The target was a VWFA domain-containing protein from Hyphomicrobiales.

Target sequence: MKAYILLDRSGSMAARWVETIGSLNAYVDGLKTEKATKKTEVTVAAFDDRDPFKVLRKGAKASDWMDINNDEVQPRGMTPLYDAIGKLIESIRTDAPKKATIVIITDGAENCSREIKKDAAKAMLDEMRAKSFDVVFIGADFDAFGQGADLGSMAGSTLNMTTGNYTAAMRGLANRTSSYASTGVVGSFSDDDRKKASGKS

Starting minibinder sequence: NEKSPEELAKLFVELSMKSSKESKEKMREIAKKLSLEEVKEVIEAAYKEFPGLPKGFFDSLLEELEEYAEEGKQ

Predicted complex (target, then binder):
């Protein structure tokens, strides 16, 4: 099983960078604790308009995870989401995993892709869904439901998280990944997942 | 135009964090009118004014504004 995380590093992420990086490490910590996911190979790539696919970790086992440091990558630039998706899907095609989870974390809408258009990005993600891969959109202080829907995601595969709650949101994601790894079935975020991600009770 | 380094620092941080084509163009137009020394002064002010933001954010912003300032001298 492989996990692929596409991380928005645009300038607006500066406001939430420490918590974002901490929550990514918390997600992998959640994977470590479950038999179904402790050997998951995790790839993390960050994107901005100068580099739409900066690889921070490539196929790193959750059980051997070296925490991502806040200084390895810094917020800058704009959000070329579709170009980044194109690069990610090429990487997934090369790896040819039997099971995969794909997580797209952004705090804003696509605004600067040069090569890949929306319909092509959607088709690429639909290819992954047709292989029964889990495709998840995470909005970091951003309502990701519209962007997720435009790219073919159902509401059950999109989660908005708010400042102060990113770790809880990403632990909910780790639970989703564990269930997917165990069953092969793509699930939905629960009402409890959404309450914990937004800080509502 | 007649903004202090502290006023420019707040403006550039806001524009950078908006992360839009419009905000990037505004940063470019302002920074084209600055010398490299003025850009460095503004970023030093930004670092002091916004201690909660990552240090590397300011390094990236400095690099970007220096590029625009060099464009303005050509």
């Amino acid at each position: 099983m492989k996990a692929y995380i596409l991380l928005d590093r645009s300038g607006s992420m500066a406001a939430r960078w420490v918590e974002t990086i901490g929550s990514l490490n918390a997600y992998v910590d959640g994977l470590k604790t479950e038999k179904a996911t402790k050997k998951t190979e995790v790839t993390v790539a960050a994107f901005d308009d100068r580099d739409p696919f900066k690889v921070l970790r490539k196929g790193a086992k959750a059980s051997d995870w070296m925490d991502i440091n806040n200084d390895e990558v810094q917020p800058r630039g704009m959000t070329p989401l579709y170009d980044a998706i194109g690069k990610l899907i090429e990487s997934i095609r090369t790896d040819a995993p039997k099971k995969a989870t794909i997580v797209i974390i952004t705090d804003g809408a696509e605004n600067c892709s040069r090569e890949i258009k929306k319909d092509a990005a959607k088709a690429m993600l639909d290819e992954m869904r047709a292989k029964s891969f889990d495709v998840v959109f995470i909005g970091a202080d951003f309502d990701a439901f519209g962007q997720g829907a435009d790219l073919g995601s159902m509401a059950g595969s999109t989660l908005n998280m708010t400042t102060g709650n990113y770790t809880a949101a990403m632990r909910g994601l780790a639970n989703r990944t564990s269930s997917y790894a165990s069953t092969g079935v793509v699930g939905s975020f629960s009402d409890d997942d959404r309450k914990k991600a937004s800080g509502k009770s | 135009n007649e903004k202090s380094p502290e006023e420019l620092a707040k403006l550039f941080v806001e524009l950078s964090m908006k992360s839009s084509k419009e905000s990037k163009e505004k940063m470019r137009e302002i920074a084209k009118k600055l010398s490299l020394e003025e850009v460095k002064e503004v970023i030093e002010a930004a670092y002091k004014e916004f201690p909660g933001l990552p240090k590397g954010f300011f390094d990236s912003l400095l690099e970007e504004l220096e590029e625009y300032a060099e464009e303005g001298k050509q």

All structures and changes in binding described here were predicted by computation, not measured.

## Trial 1

The binder received M17->A + S20->P + L53->D + E67->D. Its M17 had rested against target A15, S20 had grazed target M78 and N111, L53 had contacted target A14, and E67 had formed a salt bridge with target R50.

Applied to this binder, the set was predicted to be detrimental to binding, and the starting design remained the current lead. The variant could not be placed reliably on the target. Lost nonpolar contact, a stiffer loop or a shorter acidic side chain could each have contributed.

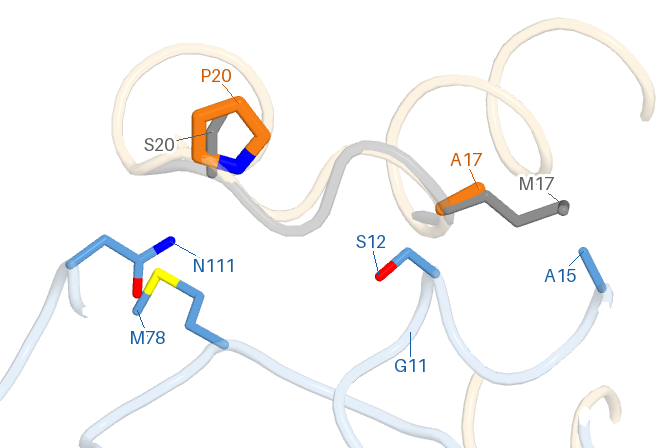
Binder M17->A + S20->P, overlaid on the earlier pose near target G11, S12, A15, M78 and N111, with old side chains gray, new ones orange and target residues blue. Dashes in these pictures mark polar contacts in a single prediction; some don't hold up in repeat predictions, and the text doesn't count them.

## Trial 2

S19->A altered the loop between the binder's first two helices. The serine had hydrogen-bonded to the backbone of target G11, S12 and G77, while its own backbone bonded to target N111.

Checked in silico, the replacement looked like a downgrade and was dropped. No dependable binding mode emerged. Alanine lacks the hydroxyl, which suggested that the side-chain hydrogen bonds helped anchor this loop.

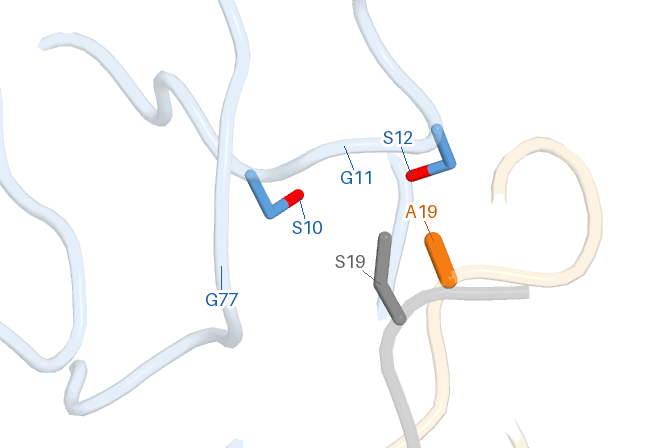
Binder S19->A, overlaid on the earlier pose near target S10, G11, S12 and G77.

## Trial 3

E67->N changed the glutamate in binder helix 4 that had paired with target R50.

Predicted binding deteriorated, and the current lead stood. The variant's position on the target was uncertain. Asparagine is shorter and uncharged, so loss of the salt bridge was a plausible cause.

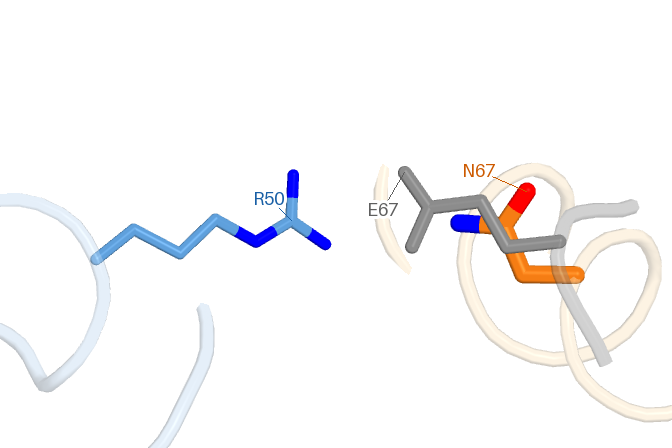
Binder E67->N beside target R50.

## Trial 4

F57->H exchanged a ring in binder helix 4 that had lain against target A14.

According to the prediction, the variant bound worse than the current lead, and it was set aside. The model did not settle on a trustworthy complex. A smaller, more polar ring probably made a poorer partner for the target's alanine methyl group.

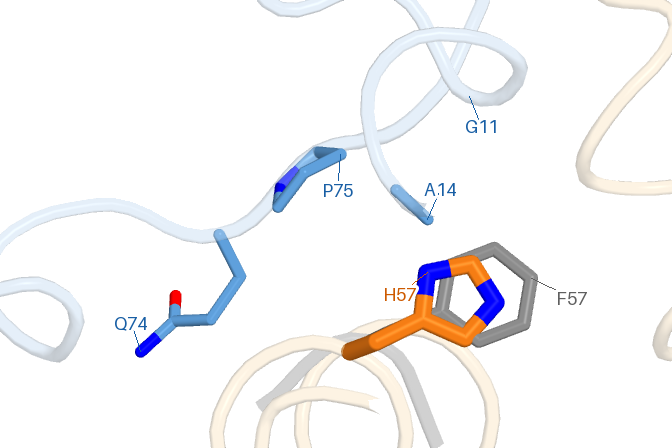
Binder F57->H near target G11, A14, Q74 and P75.

## Trial 5

S60->N lengthened a side chain in binder helix 4 that had only brushed target Q74, P75 and R76.

Predicted affinity turned out much higher, and the variant became the current lead. Binder N60 hydrogen-bonded to the backbone of target Q74 and P75 and lay against R76, while binder F57 gained contact with target P75. The amide apparently reached exposed backbone groups in this target loop that serine was too short to engage.

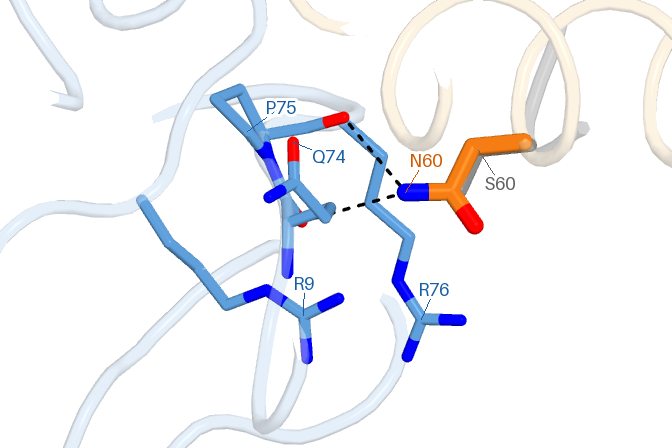
Binder S60->N near target R9, Q74, P75 and R76.

## Trial 6

The replacements were S19->Y + K24->G + F57->Y + E67->P. Binder S19 had bonded to the backbone of target G11, S12 and G77, and K24, in helix 2, had paired with target D49 and touched M78. Binder F57 had covered target G11, A14 and P75, and E67 had paired with target R50.

Together they were predicted to be highly detrimental to binding and were discarded. No credible arrangement of the complex was found. The set removed both salt bridges, put a bulky ring at position 19, and placed glycine and proline in helices, so no single cause could be assigned.

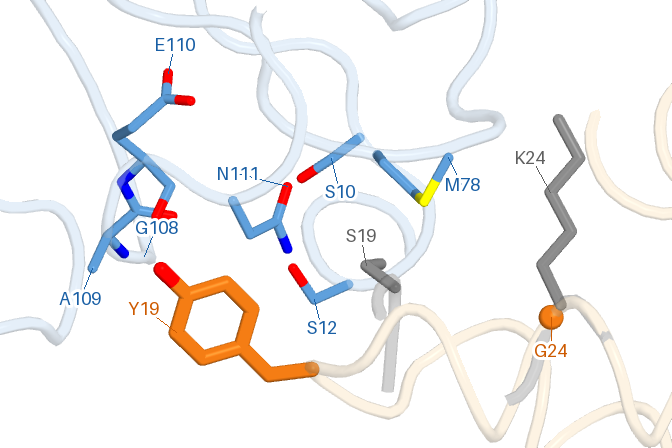
Binder S19->Y + K24->G, overlaid on the earlier pose near target S10, S12, M78 and N111.

## Trial 7

M17->Y affected a residue in binder helix 1 that had nestled against target S12 and A15.

The in silico check indicated a large downgrade, so the current lead was retained. The variant's placement was unreliable. A broad, rigid ring may not have fitted where the flexible methionine had.

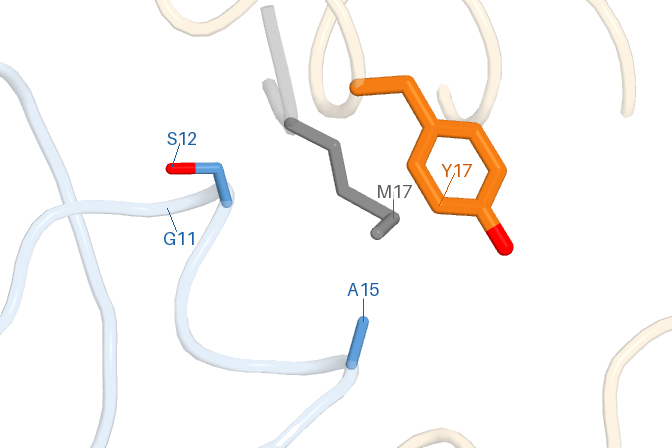
Binder M17->Y, overlaid on the earlier pose near target G11, S12 and A15.

## Trial 8

This trial combined S20->T + K21->P + K24->Y + D59->N. Binder S20 had grazed target M78 and N111, K21 had contacted target M78 and C112, and K24 had paired with target D49 and touched M78. Binder D59 had no persistent target contact.

Modelled binding improved, and all four replacements were carried forward in the current lead. Binder Y24 gave up the salt bridge but hydrogen-bonded to the backbone of target G77 and lay over G77 and M78. Binder P21 sat against target M78 and N111, and binder M17 gained a backbone-to-backbone hydrogen bond with target S12. Binder T20 remained marginal, and N59 made no lasting contact. The two rings may have suited the nonpolar target M78 better than lysines did, although neither was tested alone.

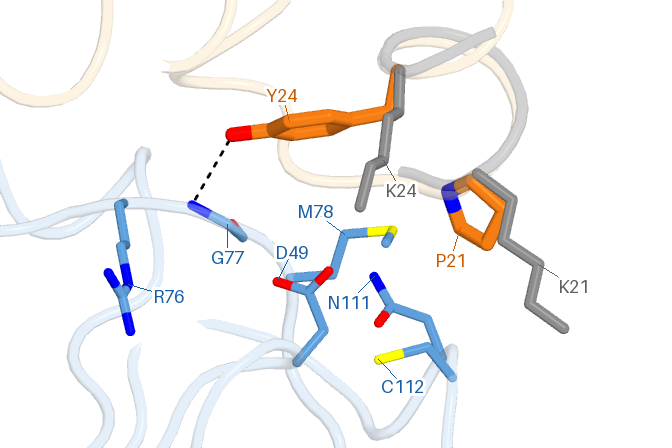
Binder K21->P + K24->Y near target D49, G77, M78, N111 and C112.

## Trial 9

The binder received S16->A + S19->A + Y24->E + V42->A. Its S16 had skimmed target G11 and S12, S19 had bonded to the backbone of target G11, S12 and G77, and Y24 had engaged target G77 and M78. Binder V42, in helix 3, had no regular target contact.

According to the prediction, this variant bound far worse than the current lead, and it was not kept. Its binding mode was unresolved. S19->A had already been unfavorable alone, and trading the tyrosine ring for a negative charge near target D49 may have added to the loss.

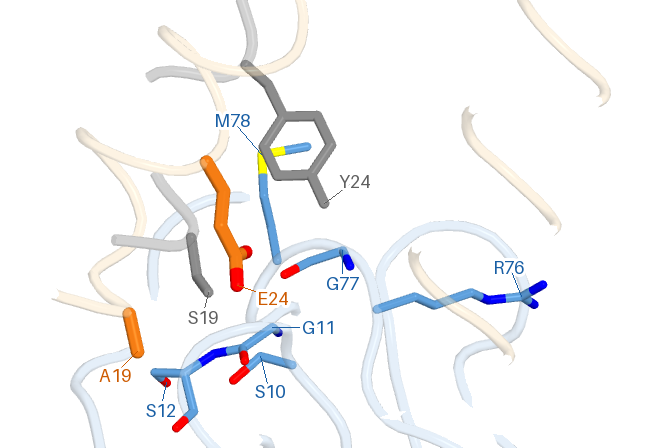
Binder S19->A + Y24->E, overlaid on the earlier pose near target G11, S12, G77 and M78.

## Trial 10

E38->T changed a residue in binder helix 3 with no sustained target contact.

Computed affinity turned out much lower, and the replacement was dropped. The complex could not be modelled with confidence. Interface contacts did not explain this result, although threonine's weaker preference for helices might have affected the binder's fold.

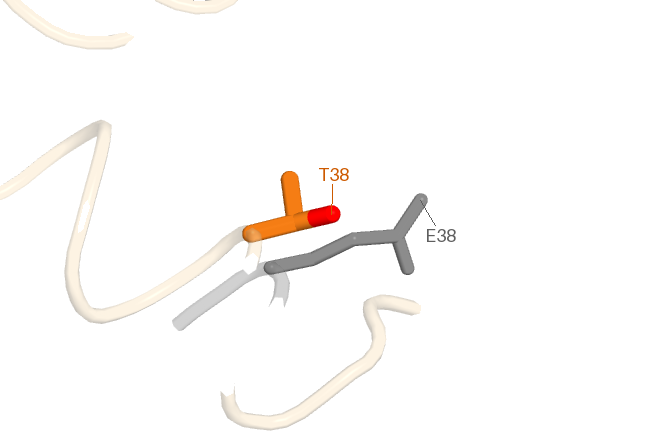
Binder E38->T, overlaid on the earlier pose, with no target residue close enough to be drawn.

## Trial 11

T20->I replaced a binder loop residue that had lightly touched target M78 and N111.

Applied to this binder, it was predicted to be neutral for binding, and T20 was retained. Isoleucine made the same glancing contacts, suggesting that the threonine hydroxyl contributed little.

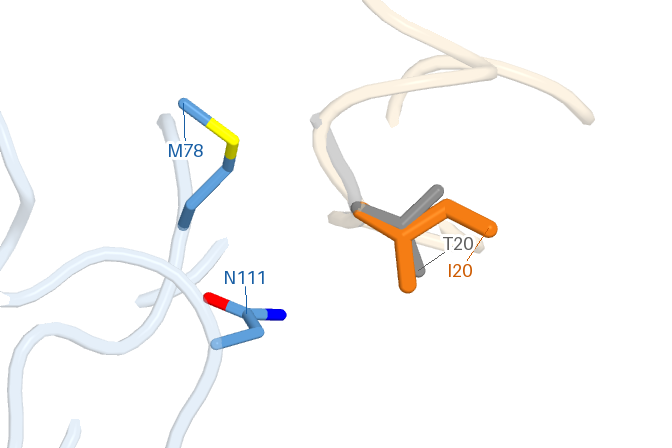
Binder T20->I near target M78 and N111.

## Trial 12

Y68->F removed a hydroxyl from a residue in binder helix 4 that had no stable contact with the target.

Checked in silico, the replacement made no appreciable difference and was not adopted. Phenylalanine also stayed off the interface and presumably preserved any role the ring had within the binder.

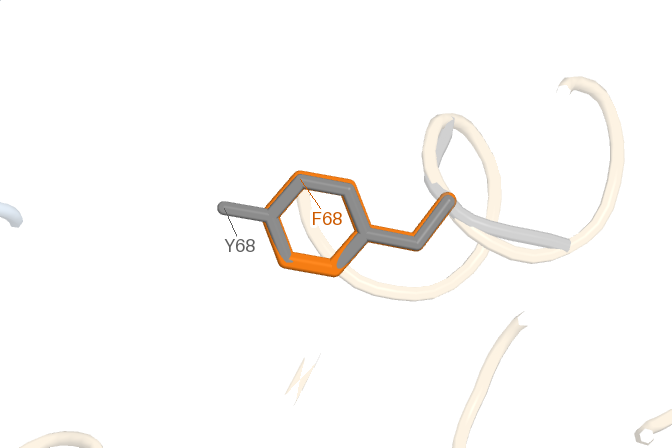
Binder Y68->F, with no target residue close enough to be drawn.

## Trial 13

S16->G removed a side chain in binder helix 1 that had skimmed target G11 and S12.

Predicted binding remained comparable, leaving the current lead unchanged. Glycine kept the same faint contacts, so the serine side chain appeared dispensable.

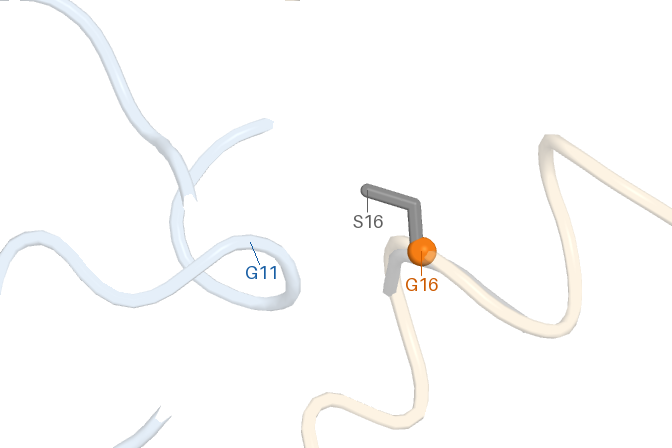
Binder S16->G beside target G11.

## Trial 14

M17->Q altered the binder methionine that had rested on target G11 and A15 and shared a backbone hydrogen bond with target S12.

According to the prediction, the variant bound about as well as the current lead, which was kept. Glutamine lost the packing but preserved the backbone bond. Taken with the tyrosine result, this suggested that a slender, flexible shape mattered more here than nonpolar contact.

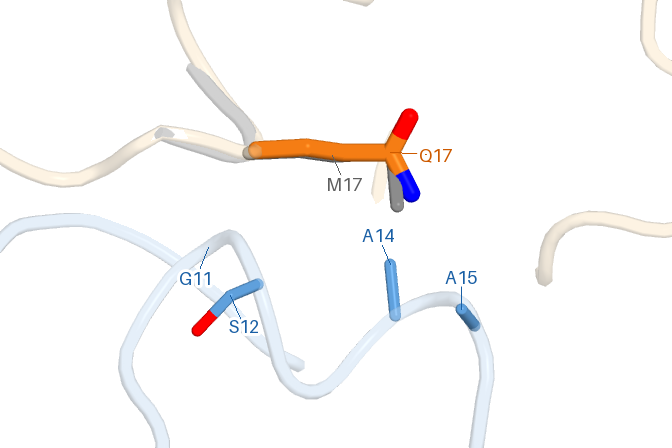
Binder M17->Q near target G11, S12, A14 and A15.

## Trial 15

The replacements were S16->Q + S19->K + P21->L + Y24->R. Binder S16 had skimmed target G11 and S12, and S19 had bonded to the backbone of target G11, S12 and G77. Binder P21 had contacted target M78 and N111, and Y24 had engaged target G77 and M78.

Predicted affinity turned out lower, and the set was rejected. Binder K19 formed salt bridges with target D8 and D107, hydrogen-bonded to target S10, S12 and T79, and kept its backbone bond to target N111. Binder R24 paired with target D49 and touched M78, but lay near the like-charged target R50. Binder L21 contacted only target M78, Q16 remained peripheral, and M17 lost its bond to target S12 and its contact with A15. The new charge pairs probably did not repay the cost of burying charges and losing bonds to the target backbone.

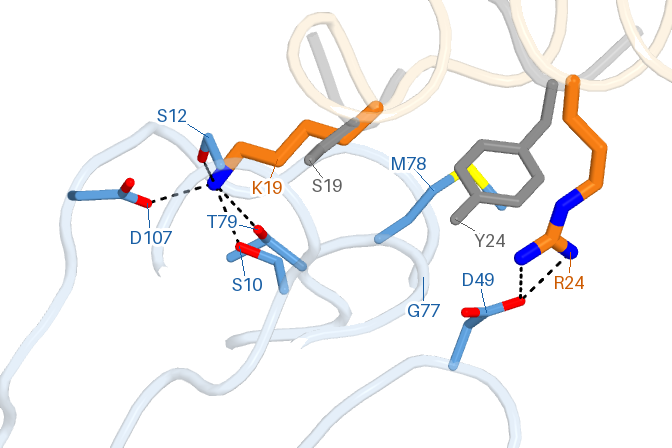
Binder S19->K + Y24->R near target S10, S12, D49, G77, M78, T79 and D107.

## Final design and target preferences

The best design came from trial 8 and carried S20->T + K21->P + K24->Y + D59->N + S60->N. It was predicted to bind far better than the starting design, with a confidently modelled interface.

Final sequence: NEKSPEELAKLFVELSMKSTPESYEKMREIAKKLSLEEVKEVIEAAYKEFPGLPKGFFNNLLEELEEYAEEGKQ

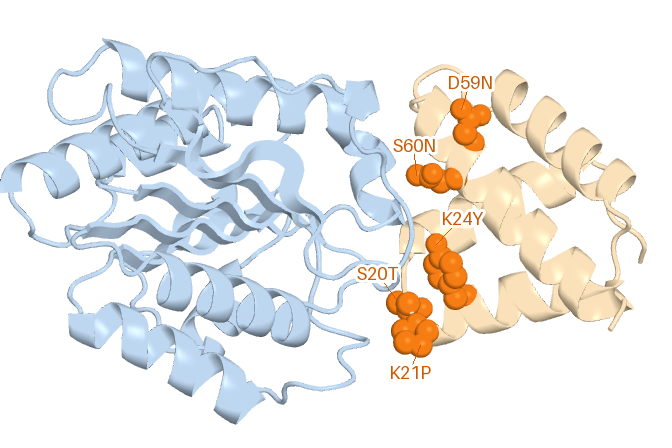
The final complex, with the target pale blue, the binder pale orange and side chains that differ from the start as orange spheres.

The predictions favored hydrogen bonds to the target's exposed backbone. These came from a small hydroxyl at binder position 19, facing target G11, S12 and G77, and an amide at position 60, facing target Q74 and P75. Asparagine at 60 was the only replacement that gave a predicted gain on its own.

Around these bonds, the predictions favored a nonpolar ring at binder position 57 over target G11, A14 and P75, with binder L53 and P54 also against target A14. They supported glutamate at binder position 67 opposite target R50, and a flexible methionine or glutamine at position 17. Binder P21 and Y24 against target M78 were favored as part of a set, while positions 16, 20 and 68 tolerated the single replacements tried.

The replacements to avoid, by prediction, were alanine at binder position 19, tyrosine at 17, histidine at 57, asparagine at 67 and, for unclear reasons, threonine at 38. A set that added salt bridges while giving up bonds to the target backbone was also disfavored.